# Reshaping a minibinder against catechol 2,3-dioxygenase

The target was catechol 2,3-dioxygenase from Bacillota: MALIDNTAIMQIAIIVKDIKKTAENYAKVFGMPVPEIQDVPPVSEVPIFYRGERTDSRAKICCFQMGNIILELTEPDETPSSWKEFYDKHGQGVHHIGIQVQDRDAALEALQDLGAEVNHVGYYPTGSYTFMDCMEQFGVNFNIKHGGEDNRDKLITGGEENE

The starting binder had 90 residues: MNPKAREKEIEAYLSPRRRKALEELLENINIPDLEELAEKKPYLRKWFEHLKRRFEEFVDAVERGAPPKEVRRAAKRFVDALENVWAQLK

Co-folded model of the target and the binder:
Amino acid sequence: MALIDNTAIMQIAIIVKDIKKTAENYAKVFGMPVPEIQDVPPVSEVPIFYRGERTDSRAKICCFQMGNIILELTEPDETPSSWKEFYDKHGQGVHHIGIQVQDRDAALEALQDLGAEVNHVGYYPTGSYTFMDCMEQFGVNFNIKHGGEDNRDKLITGGEENE
Amino acid sequence: MNPKAREKEIEAYLSPRRRKALEELLENINIPDLEELAEKKPYLRKWFEHLKRRFEEFVDAVERGAPPKEVRRAAKRFVDALENVWAQLK
């Protein structure tokens, strides 16, 4: 029996040094317009907890629709966050793969049983995203996405349409 | 909306861990105060409206005699909405 209720990977997220230049490179190679580069919402609207502590981290985000997967570029700021932590340790690179789940607690517990840790959580009115620190166990971190009428990735939907 | 008045009914459909979570969340969140605050602060309105919708979905499922699986899902989704509200407030 599967411990996680969805196997569809819907997001690949990449930490980048210069989001404008990198987005232009992707747009050129893939023949796409450069998507809007946006700041993550203010923490008064989308609270973020990094290693259990509220943070006011801001990052720039740029998303490409790549078939059935969102390719998300993220340029961190200097404030503590999973994005900043990854950049400090590794530089540019793939930060996480995203999976939309219906049962967040079950997914987190399954990953934590293997030694993964909750690293960063963002909350929306209708859902959340959770970055699991699990590079050692899986070779990449997971973003466990839950709910999300307000989620930036609305173009790719999982089982949330039934809710 | 008065989830405190229906707390034991909601708990009947939750695991022990989620019952504890519900109890802690309702201790930390004063629903009447939140409702009043959301009227004054637009950024909280969507949070309160979603919480209210999840509560109403639970009540509706119970009152129309929905299958237990559906009622359990509605109870869980209400607790999730409470967690989200608490994250905004703390």
């Amino acid at each position: 029996m599967a411990l996680i209720d969805n196997t569809a990977i819907m997001q690949i997220a990449i930490i980048v040094k210069d989001i404008k230049k990198t987005a232009e490179n992707y747009a050129k190679v893939f023949g796409m317009p450069v998507p809007e580069i946006q700041d993550v919402p203010p923490v008064s609207e989308v609270p973020i907890f990094y290693r259990g502590e509220r943070t006011d981290s801001r990052a720039k985000i740029c998303c490409f629709q790549m078939g059935n997967i969102i390719l998300e570029l993220t340029e961190p700021d200097e404030t503590p966050s999973s994005w900043k932590e990854f950049y400090d340790k590794h530089g540019q690179g793939v930060h996480h793969i995203g999976i939309q789940v219906q049962d967040r607690d079950a997914a987190l517990e399954a990953l934590q049983d293997l030694g993964a840790e909750v690293n960063h959580v963002g909350y929306y009115p209708t859902g959340s995203y959770t970055f699991m620190d699990c590079m050692e166990q899986f070779g990449v971190n997971f973003n466990i996405k839950h709910g999300g009428e307000d989620n930036r990735d609305k173009l790719i939907t999982g089982g949330e349409e039934n809710e | 909306m008065n989830p405190k008045a229906r707390e034991k009914e909601i708990e009947a459909y939750l695991s022990p861990r989620r019952r504890k979570a519900l109890e802690e969340l309702l201790e930390n969140i004063n629903i009447p105060d939140l409702e009043e605050l959301a009227e004054k602060k637009p950024y909280l309105r969507k949070w309160f409206e979603h919480l209210k919708r999840r509560f109403e979905e639970f009540v509706d499922a119970v009152e129309r005699g929905a299958p237990p699986k559906e009622v359990r899902r509605a109870a869980k989704r209400f607790v999730d909405a409470l967690e989200n509200v608490w994250a905004q407030l703390k």

The site centred on the target's Tyr123 to Gly127, two strands joined by a short loop, together with the Ser44 to Pro47 loop and Phe49. Acidic residues, including Asp105, Glu149 and Glu163, lay around it. The binder approached with helices 2, 4 and 5.

All structures and binding changes here were computed, not observed in experiments. Each round swapped one or two binder residues in the reference, the best design up to that point.

## Round 1: Q88H

The binder's Gln88, in helix 5, hydrogen-bonded to the backbone of target Ser44 and rested against Pro47. The Q88H variant's predicted engagement with the target faded, so the starting design remained the reference. Histidine kept both interactions and added contact with Ser44, so the contacts did not explain the decline.

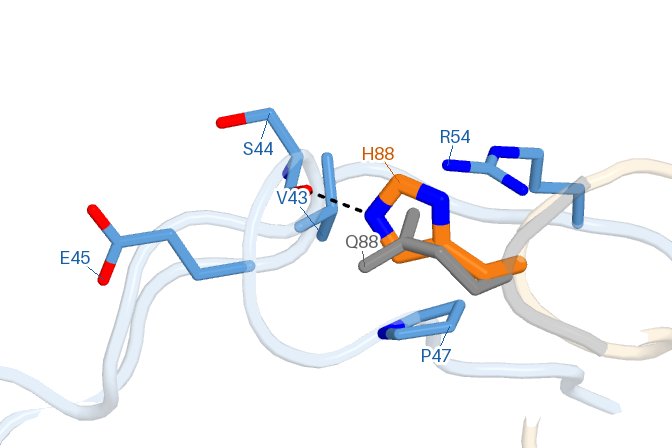
Q88H beside target Ser44, Pro47 and Arg54, with the old side chain gray, the new one orange and target residues blue. Only one of the repeated predictions is pictured each time, with dashes for its possible hydrogen bonds; the text goes by what most predictions agree on, which may be fewer bonds.

## Round 2: R17T

Arg17, in binder helix 2, formed a salt bridge with target Asp105. The R17T variant showed about the same predicted binding and was not kept. The short threonine made no lasting contact with the target, suggesting that the bridge contributed little.

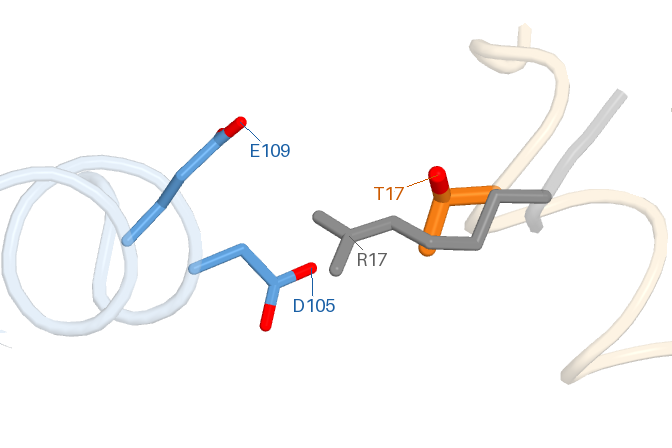
R17T with target Asp105 and Glu109.

## Round 3: N84K and A87L

In binder helix 5, Asn84 hydrogen-bonded to the backbone of target Tyr124 and Gly127. Ala87 lay against target Phe49 and Tyr123, its backbone bonded to target Arg54. According to the structural model, the two swaps greatly decreased binding, and both were dropped. The binder could not be placed reliably. Lysine may have brought an unwelcome charge, or leucine may have crowded the aromatic rings, but their effects could not be separated.

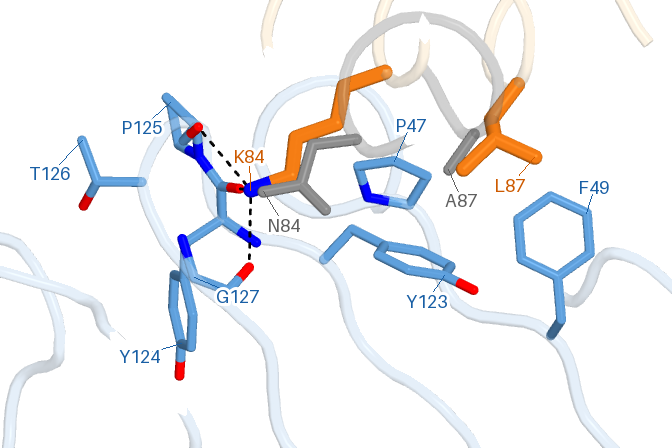
N84K and A87L with target Pro47, Phe49 and Tyr123 to Gly127.

## Round 4: W47Y

Trp47, in binder helix 4, nestled against target Pro47, Tyr123, Tyr124 and Pro125. The W47Y variant's predicted engagement intensified, and it became the reference.

Tyrosine stayed against Tyr124 and Pro125 while hydrogen-bonding to the backbone of Glu45 and Tyr123. The binder's Tyr43 and Gln88 also gained hydrogen bonds to target Glu45. A smaller ring with a hydroxyl probably suited a spot that offered both nonpolar surface and free backbone groups.

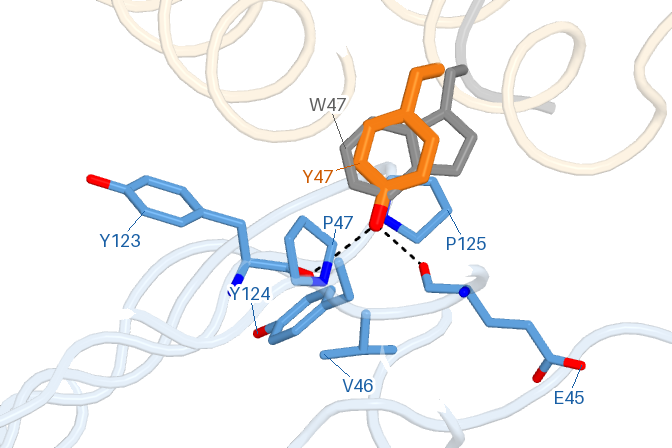
W47Y between target Glu45 to Pro47 and Tyr123 to Pro125.

## Round 5: K41N and N84H

The binder's Lys41 sat in a loop with no regular target contact, while Asn84 bonded to the backbone of target Tyr124 and Gly127. The double variant showed better predicted binding, and both swaps entered the reference.

Asn41 also stayed clear of the target. His84 kept the Tyr124 bond and settled against Tyr123, Gly127 and Ser128. Elsewhere, binder Arg77 gained a bridge to target Glu160, while binder Arg18 and Tyr43 lost some interactions. Histidine's polar ring offered a plausible explanation, although neither swap was tested alone.

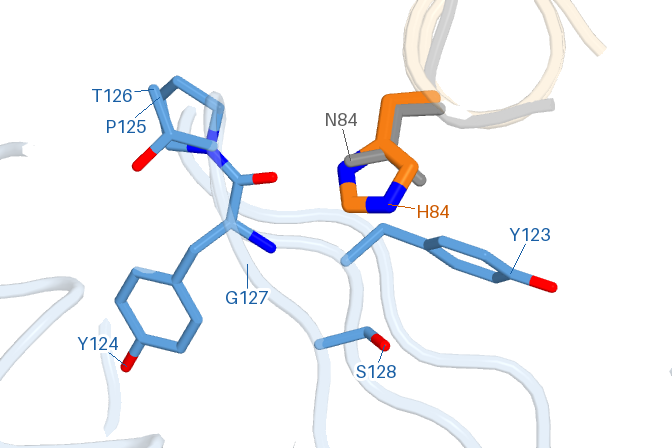
N84H with target Tyr123 to Ser128.

## Round 6: Q88F

The binder's Gln88 now hydrogen-bonded to the backbone of target Ser44 and Glu45 and touched Pro47. In the model, Q88F increased binding to the target and was carried forward.

Phenylalanine gave up those bonds but lay against Ser44 and Pro47, and its backbone bonded to target Arg54. Binder Glu83 lost its hydrogen bond to Tyr123, and Ala87 left Phe49. Covering the proline with a nonpolar ring apparently outweighed these losses, something the more polar histidine had not achieved in round 1.

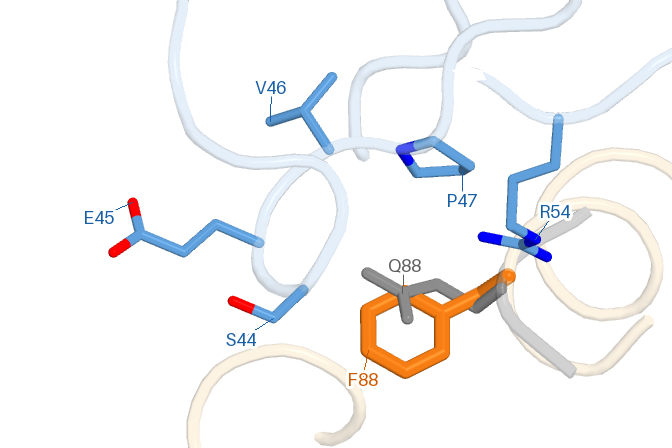
Q88F with target Ser44 to Pro47 and Arg54.

## Round 7: K46R and Y47E

The binder's Lys46 touched target Pro125, close to the like-charged Arg152. Its neighbour Tyr47 bonded to the backbone of target Glu45 and Tyr123 and contacted Tyr124 and Pro125. The variant's predicted engagement faded sharply, and the reference stood.

Arg46 still touched Pro125, but Glu47 only grazed Pro125 and Thr126. The binder's Arg53 and Arg54 also lost salt bridges. Replacing a well-seated ring with an acid near target Glu45 was the likelier cause, though the arginine could not be excluded.

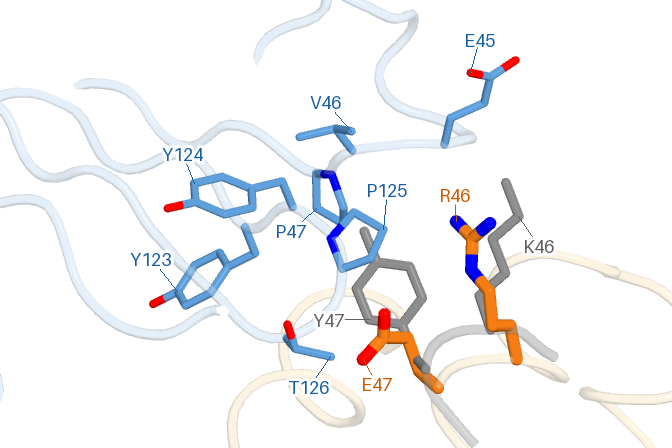
Y47E and K46R with target Glu45 to Pro47 and Tyr123 to Thr126.

## Round 8: D80Y

Asp80, in binder helix 5, only brushed target His146. The D80Y variant showed essentially unchanged binding in the prediction and was set aside. Tyrosine reached target Arg104, Asp105 and His146, hydrogen-bonding to the backbone of Arg104 and Asp105. These additional contacts brought no clear benefit, for reasons the structure did not reveal.

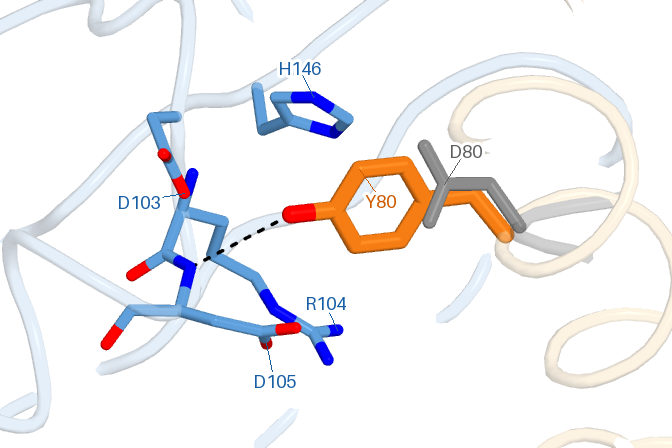
D80Y with target Asp103 to Asp105 and His146.

## Round 9: L89E

Leu89, at the end of binder helix 5, made only glancing contact with target Arg54. According to the model, L89E greatly decreased binding, and it was discarded. Glutamate touched Arg54 just as lightly, so the contacts did not account for the drop. Leucine may have supported the binder's own fold in a way that a charged side chain could not.

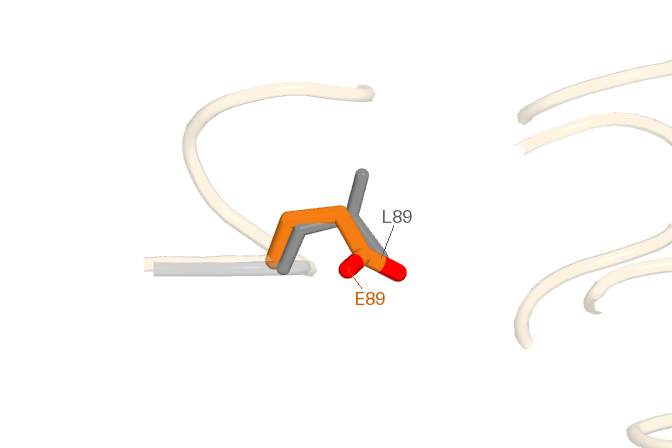
L89E, with no target residue near enough to be drawn.

## Round 10: R17N

The binder's Arg17 lay against target Asp105 and formed a salt bridge with it. The R17N variant's predicted engagement remained roughly steady, leaving the reference in place. Asparagine held no persistent target contact, again suggesting a dispensable bridge, perhaps because water competed for both charges.

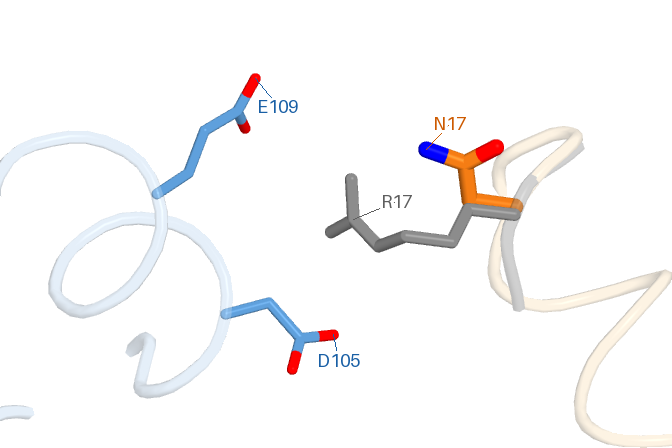
R17N with target Asp105 and Glu109.

## Round 11: Y47K and L89Y

The binder's Tyr47 linked target Glu45 with Tyr123 to Pro125, while Leu89 skimmed target Arg54. The double variant showed far poorer predicted binding and was not kept. No dependable bound arrangement emerged. Losing the ring and hydroxyl at 47 could have explained this, but position 89 had also proved sensitive, so either swap might have been responsible.

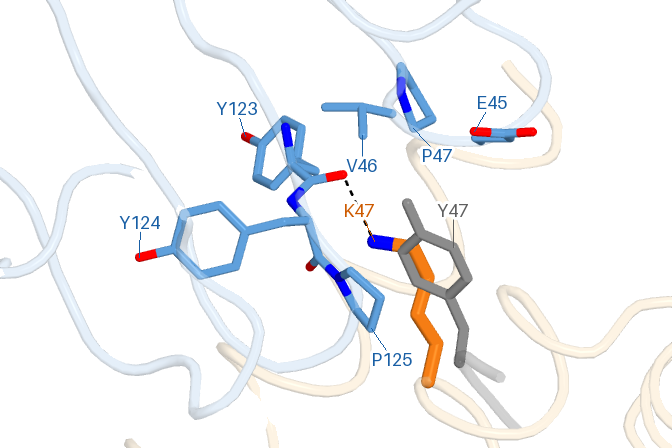
Y47K with target Glu45 to Pro47 and Tyr123 to Pro125.

## Round 12: K46E and K76E

The binder's Lys46 touched target Pro125 near the positive Arg152, and Lys76, in helix 5, had no stable target partner. In the model, the two swaps left binding largely unaffected, and neither was retained.

Glu46 kept the Pro125 contact and turned the like-charge pairing into a salt bridge with Arg152, while Glu76 stayed off the target. The new bridge may have been too exposed to matter, or the second swap may have offset it.

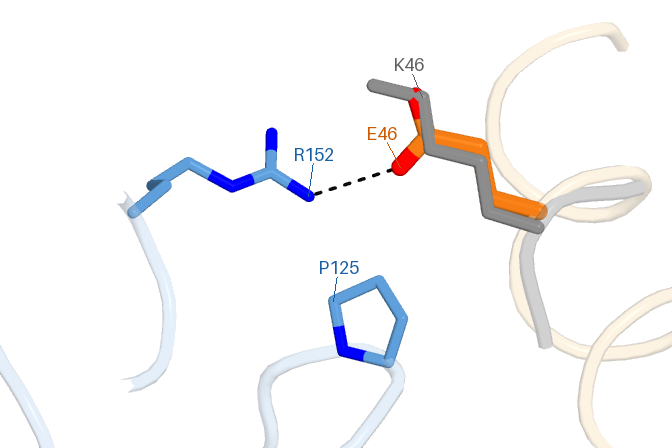
K46E with target Pro125 and Arg152.

## Round 13: R17Q and K69L

The binder's Arg17 paired with target Asp105, whereas Lys69, in helix 5, made no consistent target contact. The variant's predicted engagement held about level, so the reference was unchanged. Gln17 hardly reached Asp105, and Leu69 found no partner. This agreed with the earlier signs that position 17 did not need a charge.

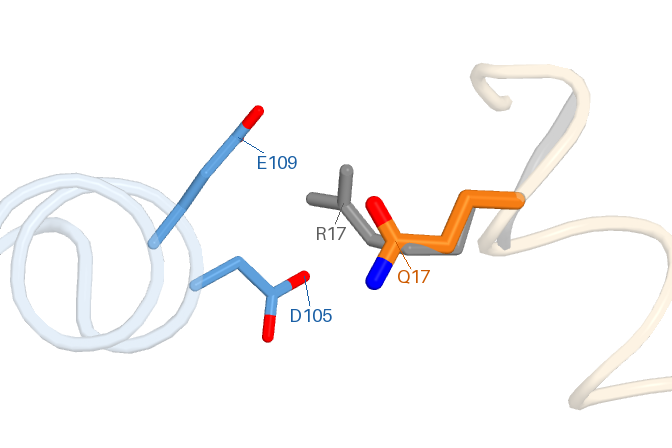
R17Q with target Asp105 and Glu109.

## Round 14: H84F

The binder's His84 sat against target Tyr123, Gly127 and Ser128 and hydrogen-bonded to the backbone of Tyr124. The H84F variant showed much poorer predicted binding and was dropped.

Phenylalanine contacted Tyr123, Thr126 and Gly127, but lost Ser128 and the hydrogen bond. Asparagine and histidine had both bonded to Tyr124, so this position probably needed a polar partner for the target backbone, which a purely hydrocarbon ring could not supply.

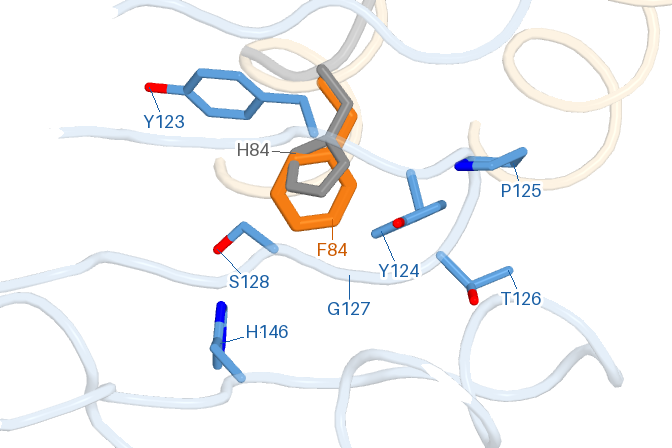
H84F with target Tyr123 to Ser128 and His146.

## Round 15: R54Q

The binder's own Arg54, in helix 4, formed salt bridges with target Glu149 and Glu160. According to the model, R54Q left binding about the same, and it was not adopted. Glutamine made no sustained contact, and binder Arg53 and Arg77 lost bridges too. Either these loop charges added little, or new contacts from binder His50 to Pro125 and Ala87 to Phe49 compensated.

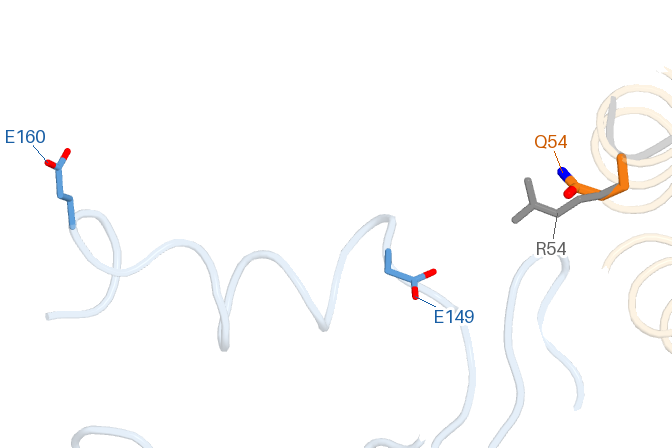
R54Q with target Glu149 and Glu160.

## Round 16: Y47W and H50F

In binder helix 4, Tyr47 bonded to the backbone of target Glu45 and Tyr123, and His50 rested on target Thr126. The variant's predicted engagement faded steeply, and the reference stood.

Trp47 regained its original contacts but lacked tyrosine's hydrogen bonds, while Phe50 covered Pro125 and Thr126. Binder His84 lost contact with Ser128, and Phe88 lost its bond to target Arg54. Round 4 suggested that restoring tryptophan caused part of the decline, leaving the share of H50F unknown.

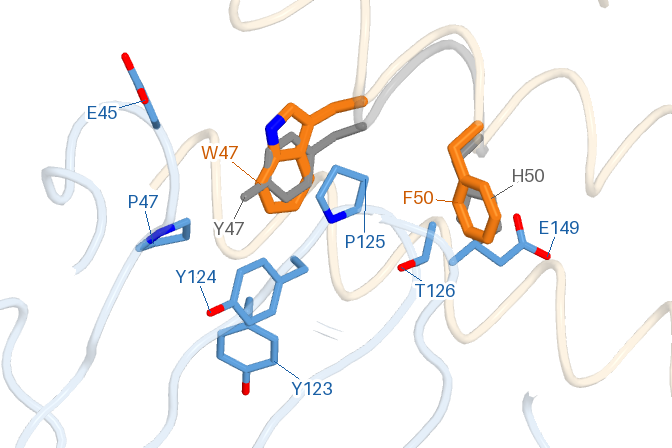
Y47W and H50F with target Glu45, Pro47, Tyr123 to Thr126 and Glu149.

## The final design

The best design came from round 6 and carried K41N, W47Y, N84H and Q88F. It was predicted to bind far better than the start, with a confidently modelled interface.

Its sequence was: MNPKAREKEIEAYLSPRRRKALEELLENINIPDLEELAEKNPYLRKYFEHLKRRFEEFVDAVERGAPPKEVRRAAKRFVDALEHVWAFLK

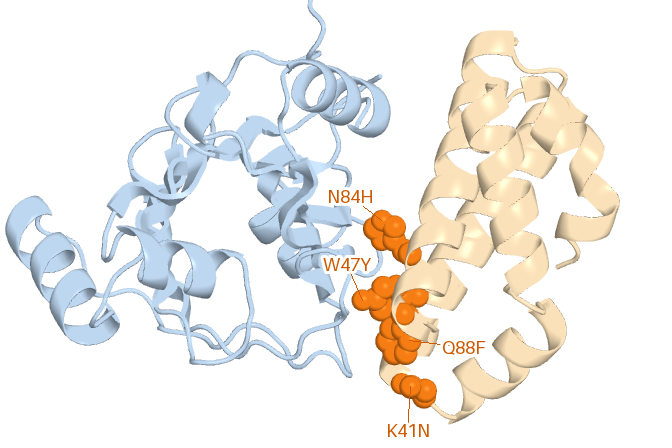
The final complex, with the target pale blue, the binder pale orange and side chains that differ from the start as orange spheres.

## What this target wants

The predictions favored an interface carried by binder positions 47, 84 and 88, each with a different ring. At 47 they favored tyrosine, which covered target Tyr124 and Pro125 while bonding to nearby backbone. At 84 they favored histidine, a polar ring that bonded to target Tyr124. At 88 they favored nonpolar phenylalanine against target Ser44 and Pro47.

Peripheral charges seemed to matter less, since removing bridges at binder positions 17 and 54, or adding one at 46, changed predicted binding little. The predictions argued against tryptophan at 47, phenylalanine at 84, histidine at 88 and glutamate in place of Leu89. Charged residues at 47, and Lys84 with Leu87, also looked worth avoiding, although that evidence came only from paired swaps.